# Fitting a minibinder to a CsgH-like domain

A tryptophan lies among the β-strands of this binding site, its broad aromatic ring surrounded by a mix of hydrophobic and polar side chains. The target is a CsgH-like domain-containing protein from Blastochloris, possibly just one domain of it, and the binder is a 72-residue miniprotein.

Target sequence: MAAGAASVIGWVEVQPSAKGRDHITLRGHVLALTDAAGRFTLALTRSSKGGKSETKQGGEFKLQAGESQPLSTTTINLDEKDQLTVVLSISVDGIEVFSTTLRTL

Starting binder: MNFDIEKLGIDEKIKERAVNSLRLAKRLKLEIPPEQKEIMKEILREYIRIQEKKGKYSKSLDELFRWLEENE

A model of the two together, with the target as the first chain:
């Protein structure tokens, strides 16, 4: 454990969608290393032949050390040549304490 | 970032979902950022340990772990 490091960490889950093979479902997760309360945002940018779409959602969490919380889901269309960027940001007292970005290569 | 995943309250179903998420991310050619790789490697290591105790070891899990390591 790094001293003075993040009180929370997170990750982004990717799931298949019942809507079809060209859809995926994304869900953020928050894991509390210490007692923490704050806000999260999940921001998605999808670039396709037809254009660019952006989606942002967020909410609040309050967790004790050792707890985890799955966040809201969002489902998007993603074709083989599309570009996707997903940013999960977690803030405590208005200060970003954790951020992670999942993207297509 | 170092942490002990066994002390976090992540149940086996969530660990299985994380493993399946990695399989799909690999298939979709998603770049896993370093901070998620640390989390995912610990979850995958624990998942493999649990499966081995159940006699359900899979070579594909080792290959998935190696895939995570290749971009460190």
């Amino acid at each position: 454990m790094a001293a003075g490091a993040a009180s929370v960490i997170g990750w982004v889950e990717v799931q298949p969608s019942a809507k079809g093979r060209d859809h995926i479902t994304l869900r953020g997760h928050v894991l509390a290393l210490t007692d923490a309360a704050g806000r999260f945002t999940l921001a998605l940018t999808r670039s396709s032949k037809g254009g660019k779409s952006e989606t942002k959602q967020g909410g609040e969490f309050k967790l004790q050390a050792g707890e985890s919380q799955p966040l809201s889901t969002t489902t998007i269309n993603l074709d083989e040549k599309d570009q996707l960027t997903v940013v999960l940001s977690i803030s405590v007292d208005g200060i970003e304490v954790f951020s992670t970005t999942l993207r297509t290569l | 970032m170092n942490f002990d995943i066994e002390k976090l309250g992540i149940d086996e179903k969530i660990k299985e979902r994380a493993v399946n998420s990695l399989r799909l991310a690999k298939r979709l050619k998603l770049e896993i950022p370093p901070e998620q790789k640390e989390i995912m490697k610990e979850i995958l290591r624990e998942y493999i340990r649990i499966q081995e105790k159940k006699g359900k070891y899979s070579k594909s899990l080792d290959e998935l772990f190696r895939w995570l390591e290749e971009n460190e």

All structures and binding outcomes here are computed, and none has been tested by experiment. Each mutant is compared with the baseline, the best binder up to that point.

## Mutant 1: I5L

How does I5L change binding to the target?

Result: Predicted binding stays as it is. Neither isomer makes a lasting target contact from this loop position. Elsewhere, binder M1 leaves target I9 and binder G9 loses its backbone hydrogen bond to target G66, at no evident cost. The starting binder remains the baseline.

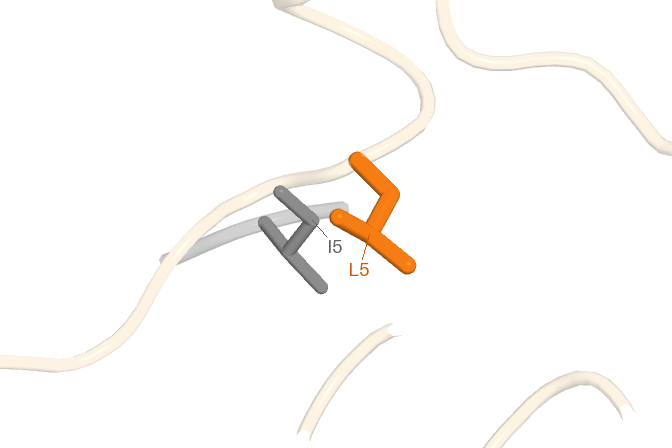
I5L, with no target residue near enough to draw; close-ups show old side chains in gray, new ones in orange and target residues in blue. Here and below, any dashes link polar atoms that lie close in one sampled model; some don't hold up in repeat predictions, and the text doesn't count them.

## Mutant 2: R17S+Q36M

How would you characterise the outcome of R17S+Q36M?

Result: Predicted binding is impaired, and the pair is dropped. In helix 1, serine replaces arginine's salt bridge and packing against target E13 with a hydrogen bond. In helix 2, methionine touches target W11 and V12 but forfeits glutamine's hydrogen bonds to T100 and the V12 backbone. Either mutation could be responsible.

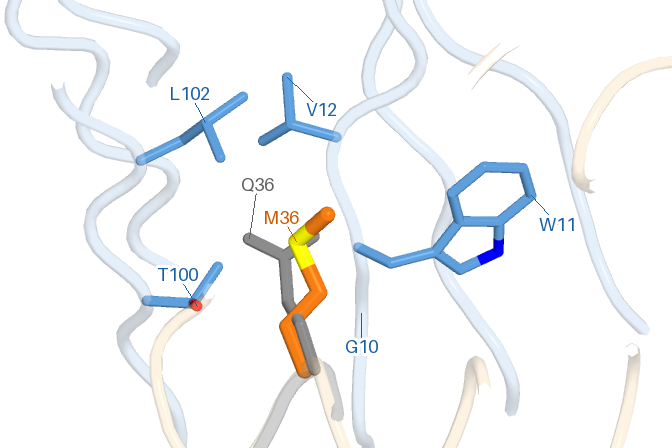
Q36M beside target W11, V12, T100 and L102.

## Mutant 3: A25I+L30M

Does the binder bind better with A25I+L30M?

Result: Yes, it is predicted to. In helix 1, isoleucine reaches target V14 and L102, where alanine had no stable contact. In the following loop, methionine keeps leucine's contacts with target L102 and T104 and adds R103. Fuller hydrophobic packing probably helps, though the credit cannot be divided. Both mutations enter the baseline.

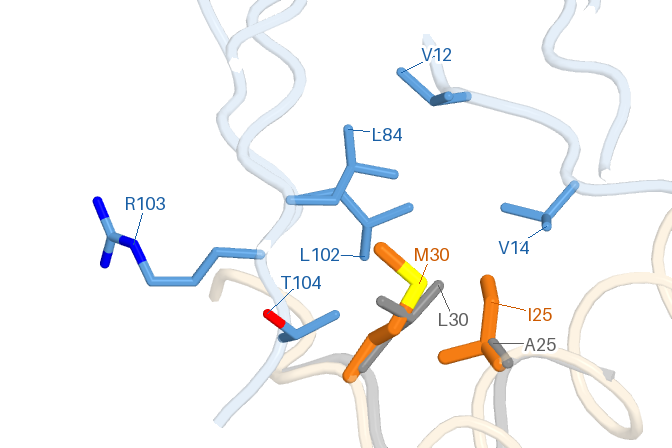
A25I+L30M among target V14, L102, R103 and T104.

## Mutant 4: Q36M

True or false: against the new baseline, Q36M alone changes binding very little?

Result: False; modelled binding improves, and Q36M is kept. Methionine gives up glutamine's hydrogen bond to the target V12 backbone, stays against W11, and gains packing with V12 and L102. Binder F3 also picks up target L33. A flexible nonpolar side chain seems to suit this patch. That points to R17S as the liability in mutant 2, although the backgrounds differ: here glutamine already lacks its bond to target T100.

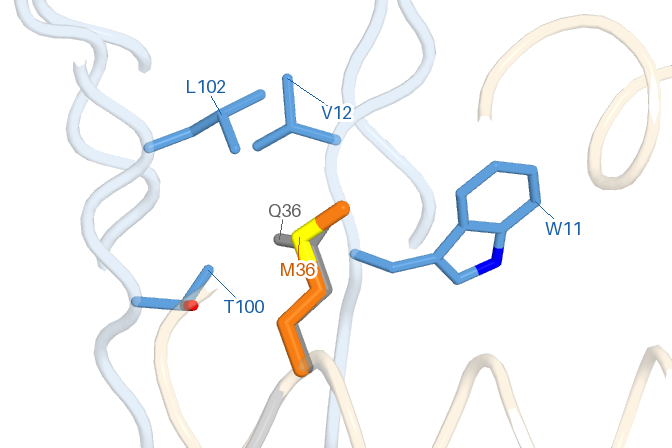
Q36M with target W11, V12, T100 and L102.

## Mutant 5: E31K

Is E31K worth making?

Result: Not for binding; no change is expected, so the baseline stands. Both loop residues rest against target L105 and form a backbone-to-backbone hydrogen bond with R103. That bond does not need a particular charge, which may explain why the reversal is tolerated.

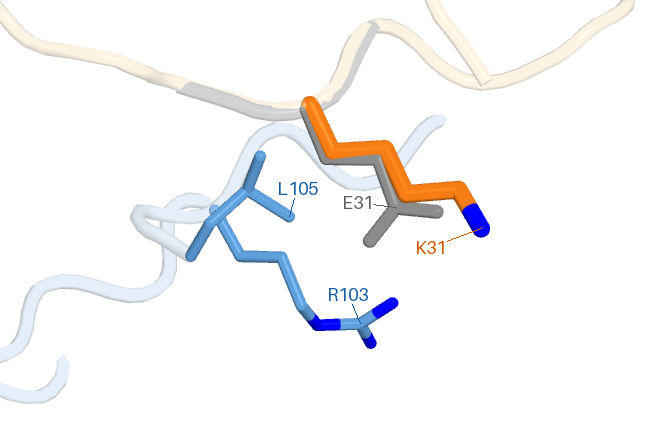
E31K beside target R103 and L105.

## Mutant 6: I32F

What does I32F do to binding?

Result: It erodes predicted binding and is discarded. Phenylalanine presses against target L102, which isoleucine only grazes, but its loop neighbour P33 loses contact with that residue. Binder L8 and G9 also let go of target G66. The bulky ring may gain its contact by shifting the binder.

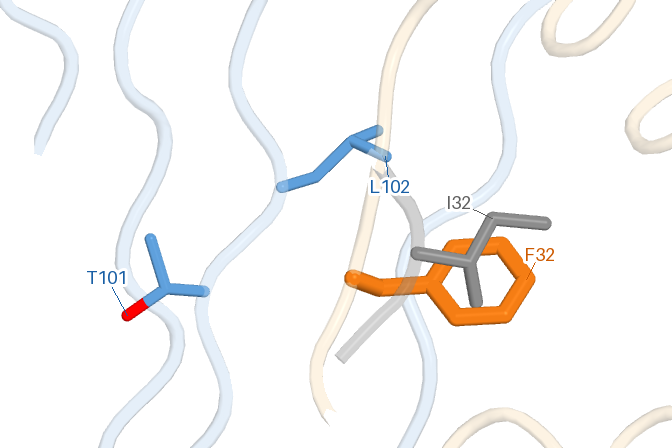
I32F near target T101 and L102.

## Mutant 7: M30P+M36L

What is the binding outcome of M30P+M36L?

Result: Predicted binding is severely impaired, so both methionines stay. In the baseline they together cover target W11, V12 and L102 through T104; the mutant cannot be placed reliably on the target. Proline may distort the loop, or branched leucine may fit poorly from helix 2, but neither is tested alone.

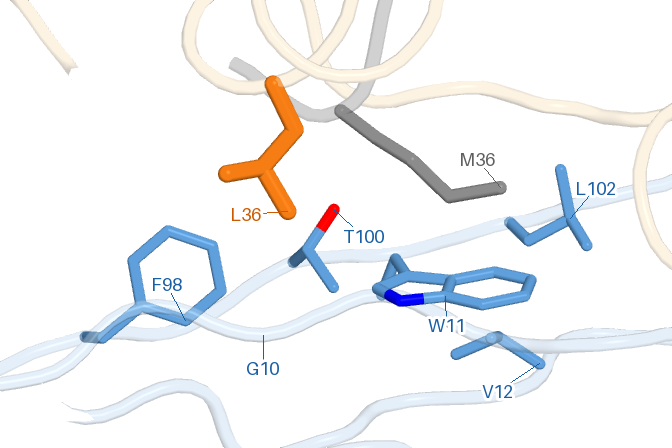
M36L, laid onto the earlier design's pose, with target W11, V12, F98, T100 and L102.

## Mutant 8: L24E

Does L24E make the binder bind better?

Result: No, the prediction is about the same, and leucine stays. From helix 1, glutamate touches target V14, Q15 and P16 just as leucine does. Its methylene groups plausibly supply the packing while the charge stays in water.

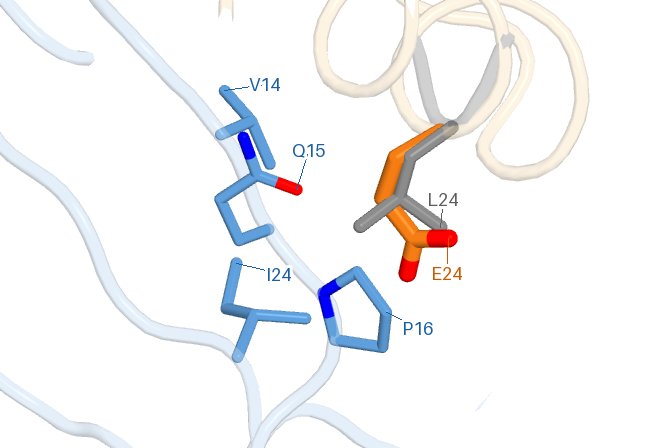
L24E alongside target V14, Q15, P16 and I24.

## Mutant 9: R17S+S21G

True or false: R17S+S21G leaves binding close to the baseline?

Result: False; computed binding deteriorates, and the pair is rejected. The salt bridge to target E13 again becomes a hydrogen bond. Glycine, a turn further along helix 1, loses serine's packing with target E13 and its hydrogen bond to the V14 backbone. Binder I25 leaves target L102, although binder I14 gains target W11 and P70. Both mutants containing R17S fare worse, suggesting that the arginine matters, but glycine could also loosen the helix.

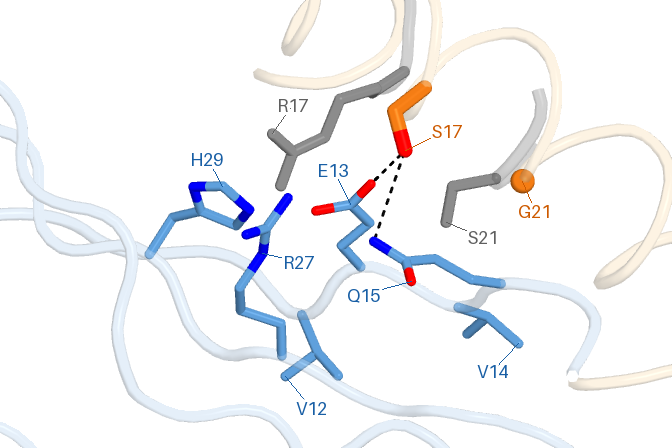
R17S+S21G with target E13, V14, Q15 and R27.

## Mutant 10: E31Q

Would E31Q be worthwhile?

Result: Not for binding, which is expected to hold steady; glutamate stays. Like lysine, glutamine preserves the backbone bond to target R103 and the contact with L105, again suggesting that charge matters little here.

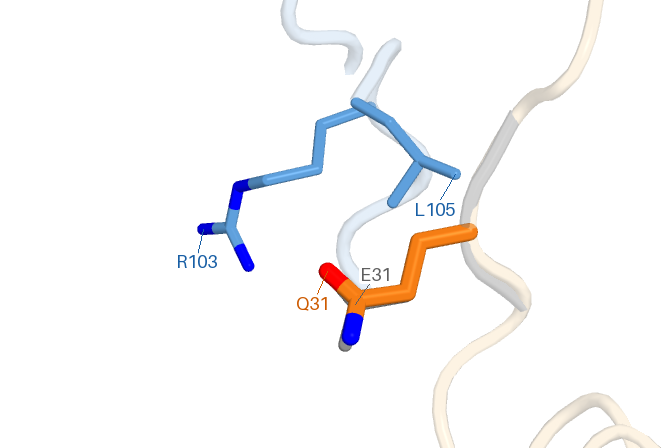
E31Q next to target R103 and L105.

## Mutant 11: N2Y

Briefly, how does N2Y affect binding?

Result: It leaves modelled binding as is and is not adopted. Asparagine in the N-terminal loop only brushes target L33, and the larger tyrosine finds no consistent partner.

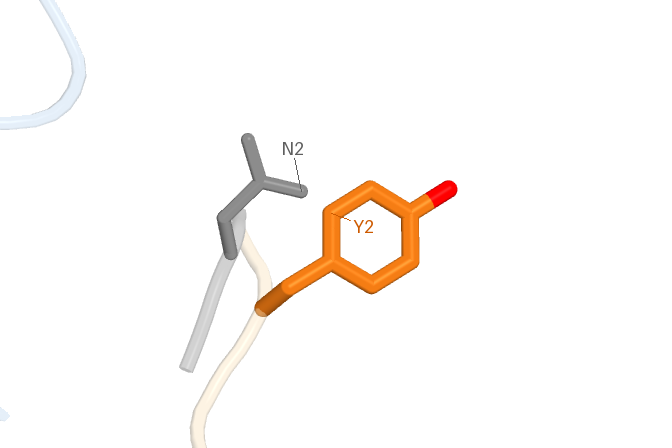
N2Y, with no target residue close enough to show.

## Mutant 12: F3Y

How would you describe binding after F3Y?

Result: It is predicted to be unchanged, and phenylalanine remains. Either ring lies against target I9 and L33 from the N-terminal loop, so the hydroxyl appears to add nothing. Binder M1 again loses target I9 without an apparent penalty.

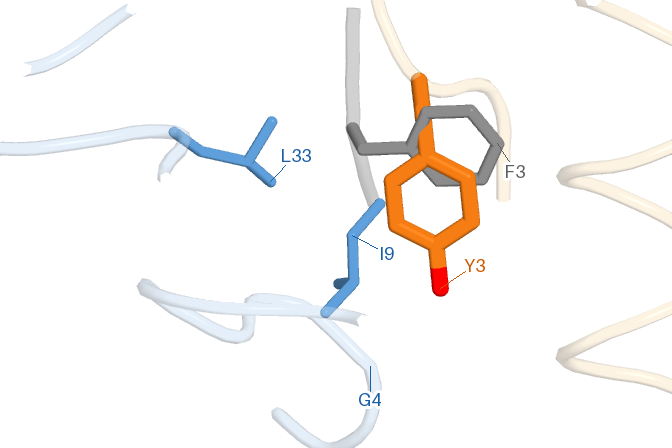
F3Y with target G4, I9 and L33.

## Mutant 13: L28M

Is binding better with L28M?

Result: No, it is computed to be about the same, so the baseline holds. Both side chains reach target I24 from helix 1 and seem to offer similar hydrophobic cover.

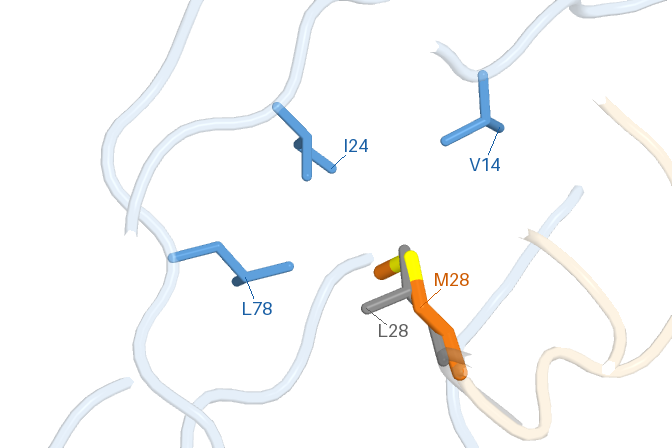
L28M near target V14, I24 and L78.

## Mutant 14: P33G+M40L

True or false: P33G+M40L makes little difference to binding?

Result: True, as modelled; neither is retained. In the loop, glycine trades proline's packing against target T101 and L102 for a backbone hydrogen bond with T101. In helix 2, leucine keeps methionine's contact with target W11. Binder E31 gains a salt bridge to target R103 and binder M36 engages target T100, while binder L8 leaves target L31 and G66, and binder K29 loses its backbone bond to target L105. These shifts may cancel out.

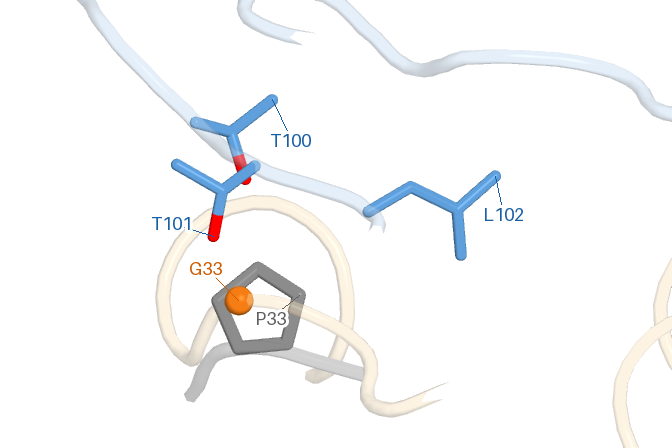
P33G beside target T100, T101 and L102.

## Mutant 15: A18E

Is A18E worth adopting?

Result: Probably not; binding is predicted to fall sharply, and alanine stays. Its methyl group in helix 1 sits against target W11, whereas glutamate yields no dependable model of the complex. The likely problem is forcing a larger, charged side chain into a tight space beside the ring.

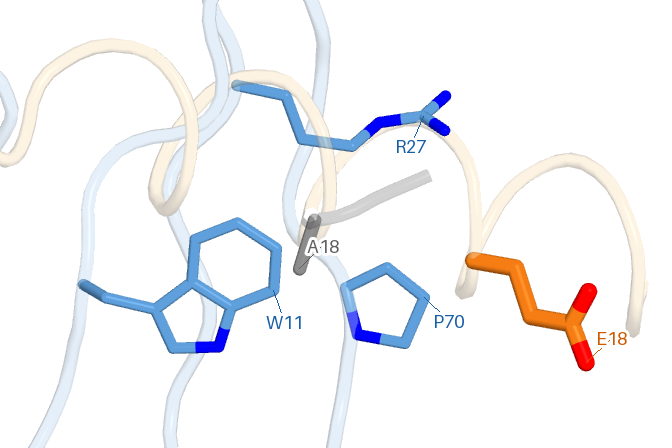
A18E, laid onto the earlier design's pose, with target W11, R27 and P70.

## Mutant 16: P33K

What does P33K do to binding?

Result: Predicted binding hardly moves, so proline stays. Lysine touches target T101 and bonds to it backbone to backbone, but brings positive charge near R103. Binder E31 gains a salt bridge to that arginine, and binder I32 takes over the contact with target L102. Binder L8 and G9 lose target G66, and binder E35 its hydrogen bond to target T100. Gains and losses appear to balance.

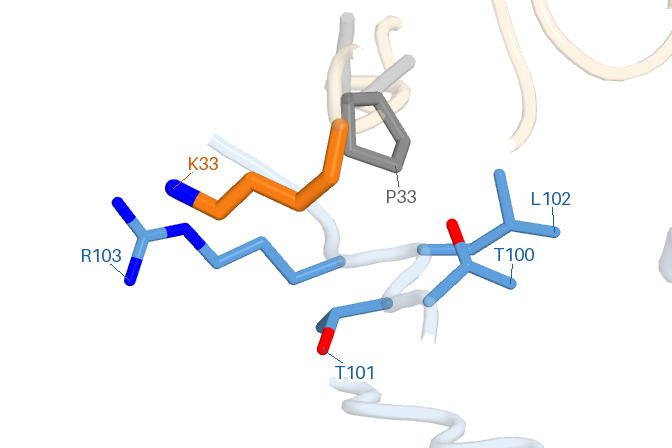
P33K with target T100, T101, L102 and R103.

## What this target wants from a binder

The best design is mutant 4, which carries A25I+L30M+Q36M. It is predicted to bind better than the start, with a confidently modelled interface.

Final binder: MNFDIEKLGIDEKIKERAVNSLRLIKRLKMEIPPEMKEIMKEILREYIRIQEKKGKYSKSLDELFRWLEENE

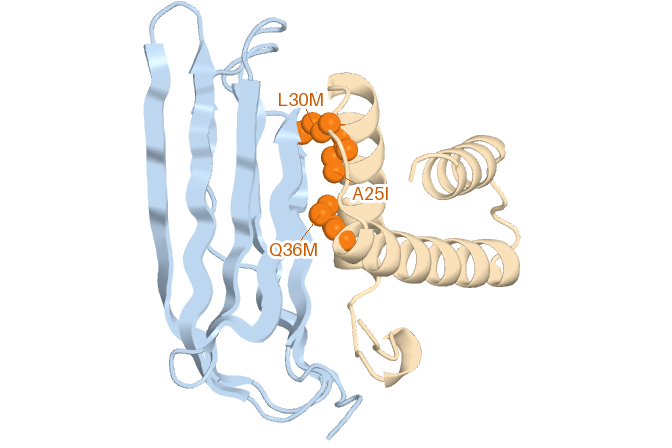
The final complex, with the target in pale blue, the binder in pale orange and the A25I+L30M+Q36M side chains as orange spheres.

The predictions favor hydrophobic coverage of target W11, V12, V14 and L102. That means methionine at binder position 36, the only gain shown in isolation, and isoleucine at 25 with methionine at 30, which are supported as a pair. Against target W11 they favor a small residue at binder position 18, with nonpolar I39, M40 and I43 completing the modelled cover.

They also favor keeping binder R17 and S21 opposite target E13 and the V14 backbone, although neither is mutated alone. Binder position 31 bonds through its backbone and accepts different charges, while positions 2, 3, 5, 24, 28, 33 and 40 tolerate the replacements tried without benefit. The predictions argue against an aromatic ring at 32, against both pairs that remove R17, and most strongly against glutamate at 18 and M30P+M36L.